Scientist: The binder covers one face of a β-sheet and an adjoining helix on limonene-1,2-epoxide hydrolase from Mycobacteriaceae, a surface rich in charged and polar side chains.

The target is MSTDPRQVVQSFLAACEAEDFGAIPEHLDPDLIYHNVGMPEIHGRDGAVRFLRILFGRPGTHFEVRTHRMAVDGNVVLTERTDVSIIGPFRFQFWVCGVFEVEDGRITLWRDYFDFFDITKSVLRAVLGAAIPALRPRLPLEGARP

The starting antibody Fv is VH: EVQLQESGAELMKPGASVKISCKATGYTLYEMFIEWIKQRPGHSLEWIGEIDPEDGRAYYNEKVKGKVTFTADASSNTAYMQLSSLTSEDSAVYYCARLMGKIYYWGQGTTLTVSS VL: DIELTQSPATLSVTPGDSVSLSCRASQSVSKALHWYQQKSHESPRLLIKYAKTLVSGIPSRFSGSGSGTDFTLSINSVETEDFGVYFCQQSLDLPATFGGGTKLDIK

In silico complex, binder last:
Amino acid sequence: MSTDPRQVVQSFLAACEAEDFGAIPEHLDPDLIYHNVGMPEIHGRDGAVRFLRILFGRPGTHFEVRTHRMAVDGNVVLTERTDVSIIGPFRFQFWVCGVFEVEDGRITLWRDYFDFFDITKSVLRAVLGAAIPALRPRLPLEGARP
Amino acid sequence: EVQLQESGAELMKPGASVKISCKATGYTLYEMFIEWIKQRPGHSLEWIGEIDPEDGRAYYNEKVKGKVTFTADASSNTAYMQLSSLTSEDSAVYYCARLMGKIYYWGQGTTLTVSS
Amino acid sequence: DIELTQSPATLSVTPGDSVSLSCRASQSVSKALHWYQQKSHESPRLLIKYAKTLVSGIPSRFSGSGSGTDFTLSINSVETEDFGVYFCQQSLDLPATFGGGTKLDIK
Repeated sequence: MSTDPRQVVQSFLAACEAEDFGAIPEHLDPDLIYHNVGMPEIHGRDGAVRFLRILFGRPGTHFEVRTHRMAVDGNVVLTERTDVSIIGPFRFQFWVCGVFEVEDGRITLWRDYFDFFDITKSVLRAVLGAAIPALRPRLPLEGARP
Repeated sequence: EVQLQESGAELMKPGASVKISCKATGYTLYEMFIEWIKQRPGHSLEWIGEIDPEDGRAYYNEKVKGKVTFTADASSNTAYMQLSSLTSEDSAVYYCARLMGKIYYWGQGTTLTVSS
Repeated sequence: DIELTQSPATLSVTPGDSVSLSCRASQSVSKALHWYQQKSHESPRLLIKYAKTLVSGIPSRFSGSGSGTDFTLSINSVETEDFGVYFCQQSLDLPATFGGGTKLDIK
């Protein structure tokens, strides 16, 4: 297991995109602070993993992440990402800046800063699509199986 | 279903510029990053970069800095790749694709031949 | 950049044989390693994602294994439509990089 902060964060994000719930907790400190800024902090690995299972560990849910830039300062890793949460027919895309702290090869802090305006627009679009089914998007993975 | 349709083959002279298009079709209200891949004869695949057609954000492989420019037209769901100052080393098949997500589609490829 | 080395470069087999193709990364890519098939004059096709997950619509005779730096694509009982070139690709770090390919030929 690497103790390099860059590799730890890269491997964690890859495990999330692979939806590998066996590997995900291996990168997280038991006392992890998981913080989506604007929402309350989640304290502890168990709570954070439970939250991630709700997001992309259930049938019909998926996660995608693209890390555009990554910088390391000691045990701190800064990321610029595009994250996608897929829930049934809905695709929620976020432009994210994230701060990770890594100790002894495990993430002790995961703090994400979001563009809340994009989140609000995505939610409003989803609600309007549900009220007018003809406007509802069909995601390629959900409706276009080969 | 999502399909990626590229523009046709190009024969160009050294020093010219060329613009290759990639049109995505299918029903989606959300953007999809369009990735660009180069394959020279007898060589492996090389990732050139990607663009988000909705907001124009583009990320490039450092090896192609200054050679390649991505643009996009979100209303037509079309991405473009412009190659400038062409040389024989730019002769290749160029694919648009989606490689690193849950969507596994490739365009048919655009063959670019640069000869004097 | 993360370098991927595939071996062998060419593999000649008879339909019905079982084969294994190797991909080795210059540094750990965890499970972020994917396999593609490319037939002559065609676009690549994704076979395996995240080292071992078979893509929908791909025959079950294909399987993948490995993590970290050493990965294997296995084809059980090769069929005539399986001949072509196979590439591995890592998605852990930008730029995405591909292996040099293994050509699967009919003997």

Colleague: Structures and binding effects alike are computed, and may be mistaken. Numbering is sequential along each chain, and residues without a heavy-chain or light-chain label are the target's.

Scientist: The first candidate pairs heavy-chain D52Y with light-chain A32L. The aspartate hydrogen-bonds to Q93, and the alanine grazes A14. What happens?

Colleague: The pair is predicted to be advantageous and becomes the parent sequence. The binder shifts, with tyrosine against H68, T82 and Q93, and leucine against A14 and E17. Both probably fill space, though neither can take sole credit.

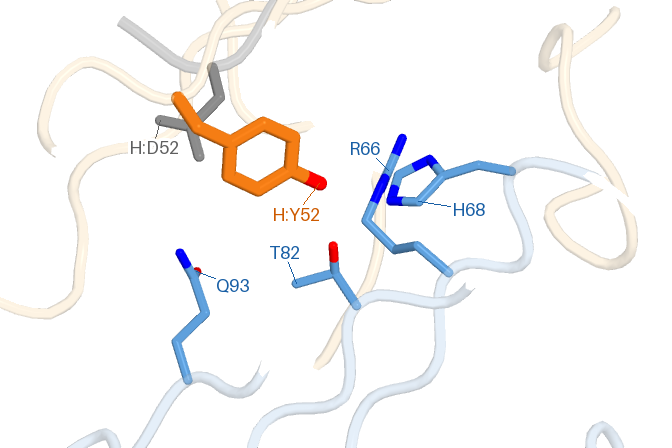
Heavy-chain D52Y is shown near R66, H68, T82 and Q93, with the old side chain gray, the new one orange and target residues blue. Each close-up shows one of several predicted models, with close polar atoms joined by dashes; the discussion ignores those that don't recur across predictions.

Scientist: What about heavy-chain Y52R and R57Y, in CDR-H2? The tyrosine has those new contacts, while the arginine hydrogen-bonds to T82 and rests on W95.

Colleague: This swap is predicted to be severely damaging. The new tyrosine hydrogen-bonds to R69, but the new arginine hardly reaches T82 and W95. Ring and charge apparently cannot trade places.

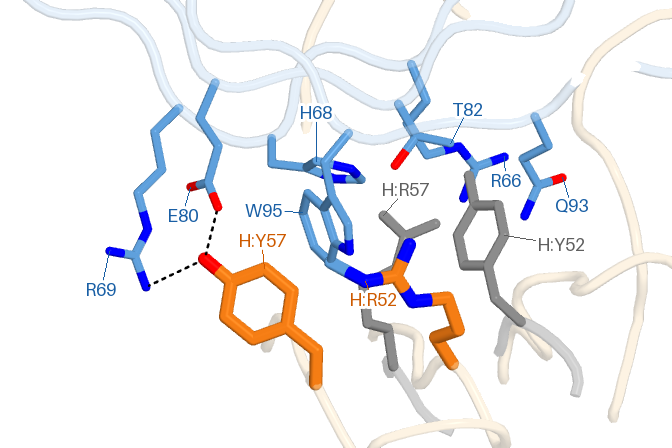
Heavy-chain Y52R and R57Y are shown near H68, R69, T82 and W95.

Scientist: Heavy-chain E50 forms a salt bridge with R66. How does heavy-chain E50W fare?

Colleague: It is predicted to be highly damaging, and no reliable pose emerges. Tryptophan removes a charge partner for R66 and may crowd the site.

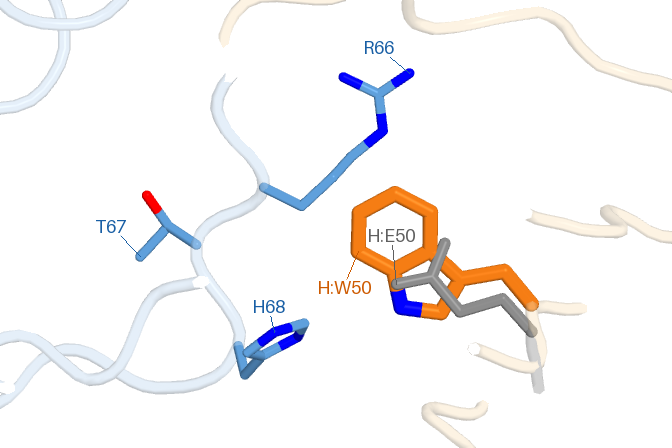
Heavy-chain E50W is shown beside R66, T67 and H68.

Scientist: And heavy-chain E35W with K102N? The glutamate also pairs with R66. The CDR-H3 lysine pairs with E19, lies against H62 and I86, and hydrogen-bonds to E64 and the backbones of E17 and F63.

Colleague: Together they are predicted to be very damaging. Tryptophan only brushes R66, and asparagine only brushes E64. Losing two salt bridges is a likely cause.

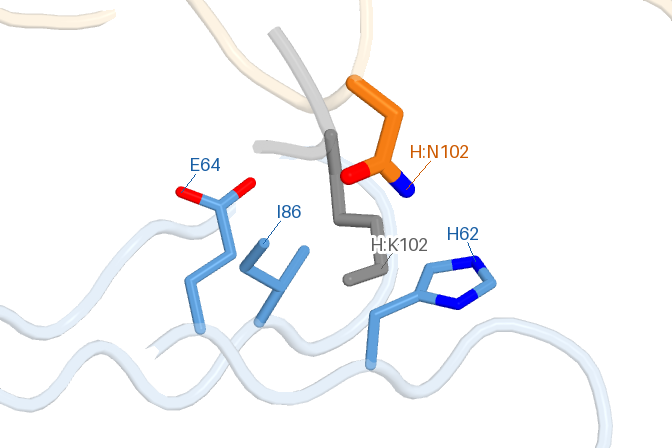
Heavy-chain K102N is overlaid near H62, E64 and I86.

Scientist: Take heavy-chain Y59Q and M100E. The tyrosine contacts H68 and hydrogen-bonds to E80, while the methionine skims R66.

Colleague: That combination is predicted to be strongly damaging, leaving no dependable pose. The ring's packing may be missed, or the added charge may fit poorly.

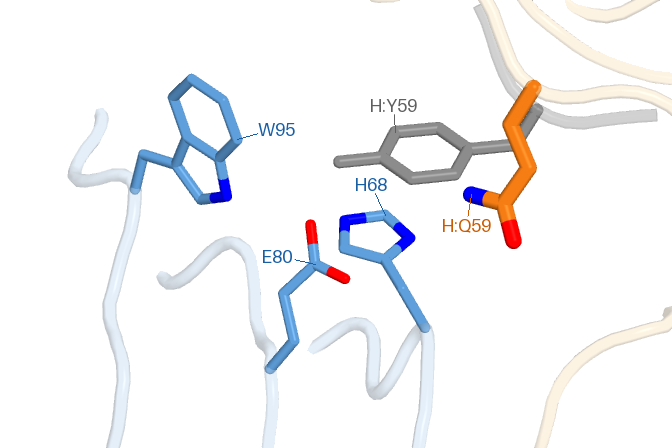
Heavy-chain Y59Q is overlaid near H68, E80 and W95.

Scientist: In CDR-L3, what do light-chain D93I and L94E do? The aspartate is only loosely near Q10 and T67, and the leucine near R66, T67 and H68.

Colleague: They are predicted to be advantageous, and both enter the parent sequence. Isoleucine settles on T67. Glutamate forms a salt bridge with R66 and hydrogen-bonds to H68, while its backbone bonds to that of T67. An acid plausibly suits this basic patch, although the mutations are not separated.

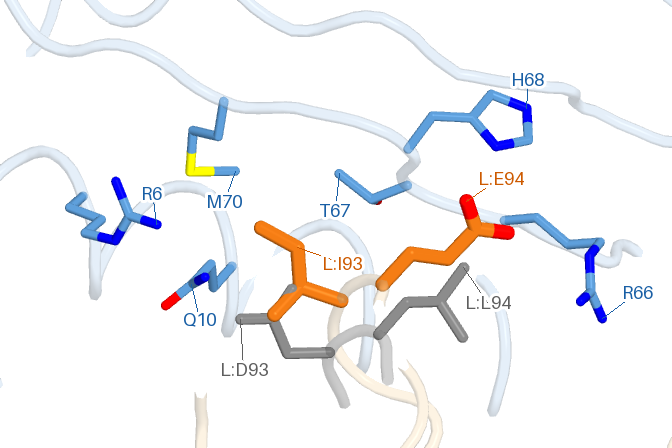
Light-chain D93I and L94E are shown near Q10, R66, T67 and H68.

Scientist: Heavy-chain D55 sits near D118, another negative charge. What comes of heavy-chain D55T?

Colleague: It is predicted to be tolerated, with essentially no change, so the parent sequence keeps aspartate. Threonine finds no lasting contact, and the repulsion it removes seems minor.

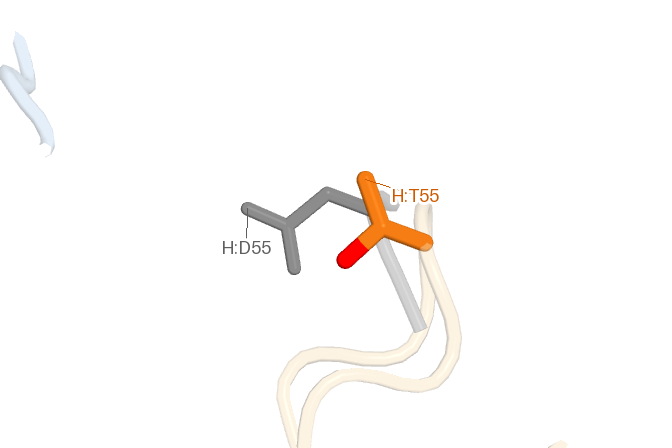
Heavy-chain D55T is shown with no target residue close enough to draw.

Scientist: Consider heavy-chain Y59L with light-chain E94R. The tyrosine engages H68 and E80, and the glutamate engages R66, T67 and H68.

Colleague: No trustworthy pose results, and the candidate is predicted to be severely damaging. Arginine would face the like charge of R66, and leucine cannot hydrogen-bond to E80. Either could be responsible.

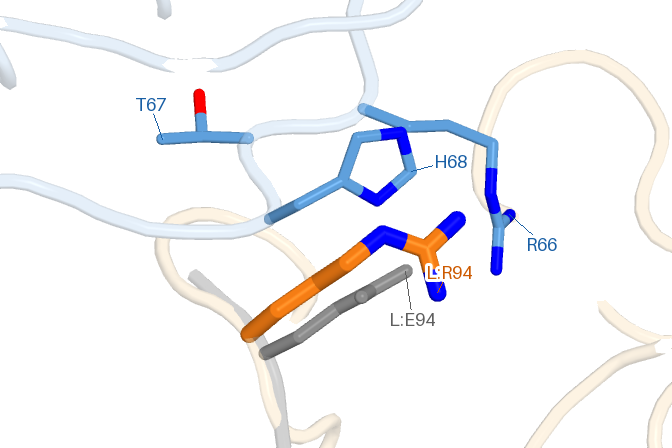
Light-chain E94R is overlaid near R66, T67 and H68.

Scientist: What of heavy-chain Y52D alone? That tyrosine now hydrogen-bonds to R66 and contacts H68, T82 and Q93.

Colleague: The reversal is predicted to be highly damaging, with no convincing pose. This isolates the tyrosine's value in the current parent sequence, probably because its ring covers surface that aspartate cannot reach.

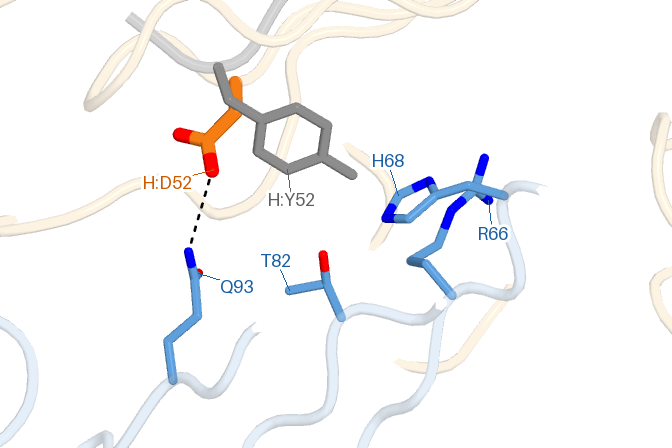
Heavy-chain Y52D is shown near R66, H68, T82 and Q93.

Scientist: Light-chain A96 has no consistent target contact. How about light-chain A96L?

Colleague: This mutation is predicted to be advantageous and joins the parent sequence. Leucine lies against R66, likely filling a gap beside it. As the binder adjusts, the heavy-chain L99 backbone hydrogen-bonds to R66, and heavy-chain F33 takes over H68 and T82 from heavy-chain Y52.

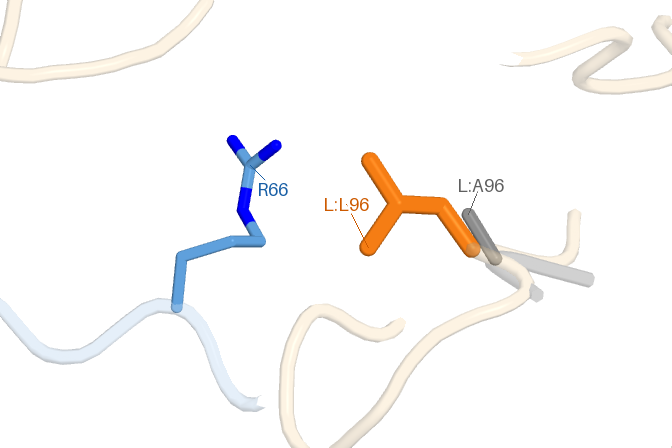
Light-chain A96L is shown beside R66.

Scientist: Another candidate combines heavy-chain L29Y and light-chain L32D. The first leucine rests on F90 and G129, the second on A14 and E17.

Colleague: It is predicted to be very damaging. Tyrosine holds no stable contact, and aspartate sits near the negative E17. Lost packing and repulsion probably add up.

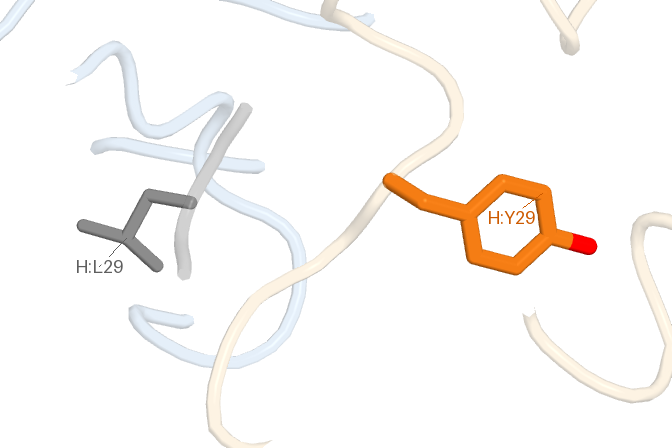
Heavy-chain L29Y is overlaid with no target residue close enough to draw.

Scientist: What about heavy-chain R98F and M100N? The arginine now just grazes P140, and the methionine lies across R66, T82 and V84.

Colleague: These are predicted to be damaging, though less drastically. Phenylalanine finds no regular partner. Asparagine hydrogen-bonds to E64, which may not repay the lost methionine packing.

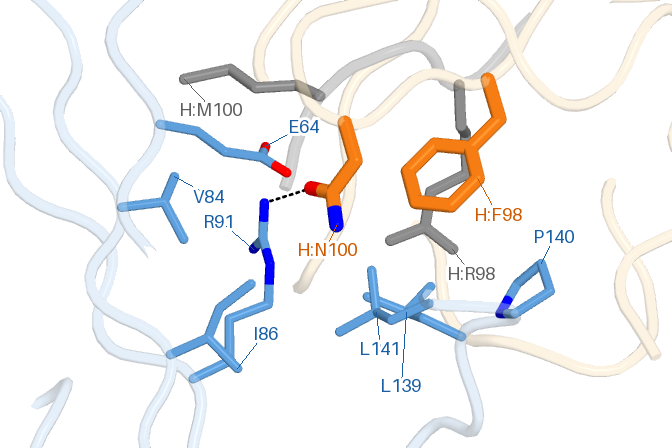
Heavy-chain R98F and M100N are shown near E64, V84, R91 and P140.

Scientist: And heavy-chain G26F with light-chain L92Y? The glycine has no persistent contact, and the leucine leans on Q10.

Colleague: The pairing is predicted to be strongly damaging. Phenylalanine scarcely meets L139, and tyrosine lands on A14. The added bulk may displace the binder, since light-chain K31 loses its salt bridge to D20 and light-chain I93 leaves T67.

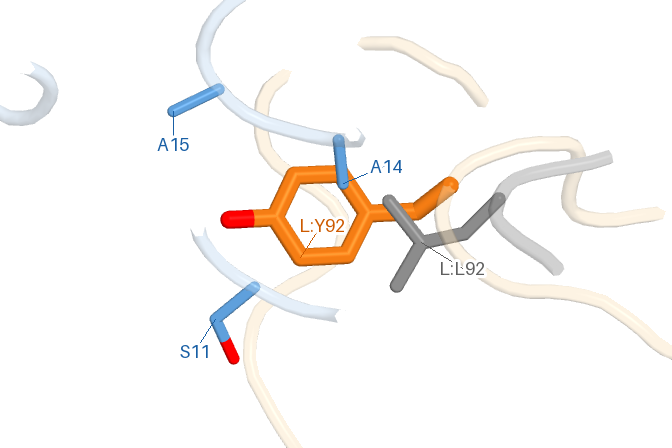
Light-chain L92Y is overlaid near S11, A14 and A15.

Scientist: Heavy-chain Y52 now packs and hydrogen-bonds at Q93, and light-chain L32 covers A14 and E17. What follows from heavy-chain Y52T with light-chain L32Y?

Colleague: The result is predicted to be severely damaging. The new tyrosine hydrogen-bonds to E17 and the backbones of L13 and A14, but threonine hardly reaches Q93. Losing the heavy-chain ring may outweigh those bonds, as other replacements there also fare poorly.

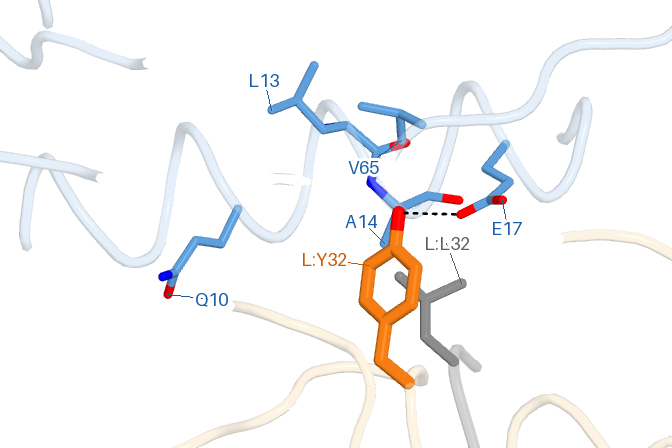
Light-chain L32Y is shown near L13, A14 and E17.

Scientist: How do heavy-chain R57D and light-chain S91R fare? The arginine engages T82 and W95, while the serine brushes V65.

Colleague: They are predicted to be highly damaging. Aspartate makes no sustained contact, and the new arginine approaches R66, which loses its bond to the heavy-chain L99 backbone. Both short reach and repulsion could contribute.

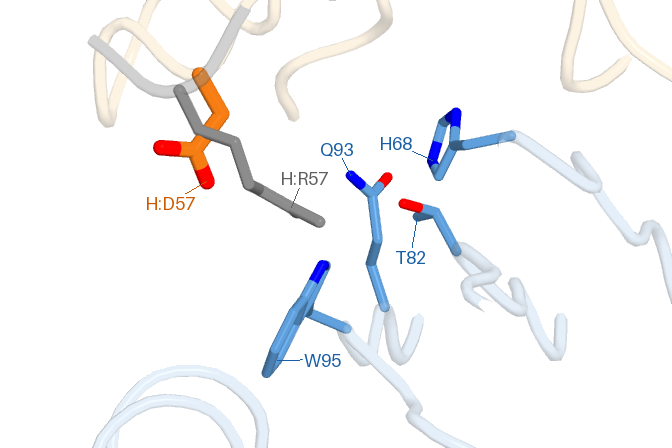
Heavy-chain R57D is shown near H68, T82, Q93 and W95.

Scientist: Which design is best overall?

Colleague: The one carrying heavy-chain D52Y and light-chain A32L, D93I, L94E and A96L. It is predicted to be far better than the start, with a confidently modelled interface.

Its sequence is VH: EVQLQESGAELMKPGASVKISCKATGYTLYEMFIEWIKQRPGHSLEWIGEIYPEDGRAYYNEKVKGKVTFTADASSNTAYMQLSSLTSEDSAVYYCARLMGKIYYWGQGTTLTVSS VL: DIELTQSPATLSVTPGDSVSLSCRASQSVSKLLHWYQQKSHESPRLLIKYAKTLVSGIPSRFSGSGSGTDFTLSINSVETEDFGVYFCQQSLIEPLTFGGGTKLDIK

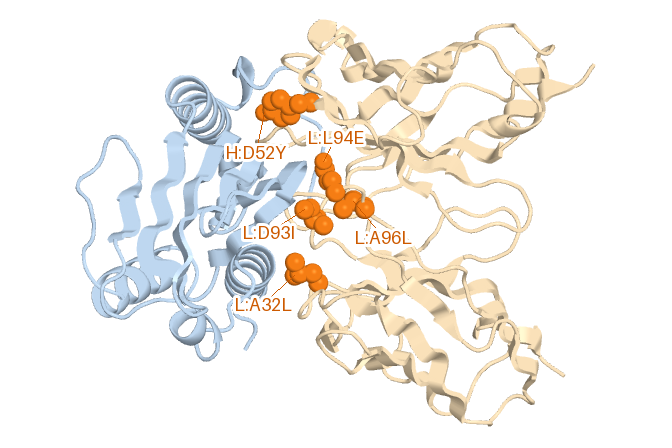
The final complex shows the target in pale blue, the binder in pale orange and the changed side chains as orange spheres.

Scientist: So what does this target want from a binder?

Colleague: The predictions favor surrounding R66 with acids, at heavy-chain E35 and E50 and light-chain E94, with light-chain L96 packed alongside. Across the sheet, they favor aromatic heavy-chain F33, Y52 and Y59, and the long side chains of heavy-chain R57, M100 and K102. Nonpolar light-chain L32 and L92 suit the helix, and light-chain I93 suits T67. Many of these preferences rest on paired mutations, so individual contributions are uncertain. The predictions argue against positive charge near R66, negative charge near E17, bulky rings replacing the acids around R66, and anything that removes the ring from heavy-chain Y52.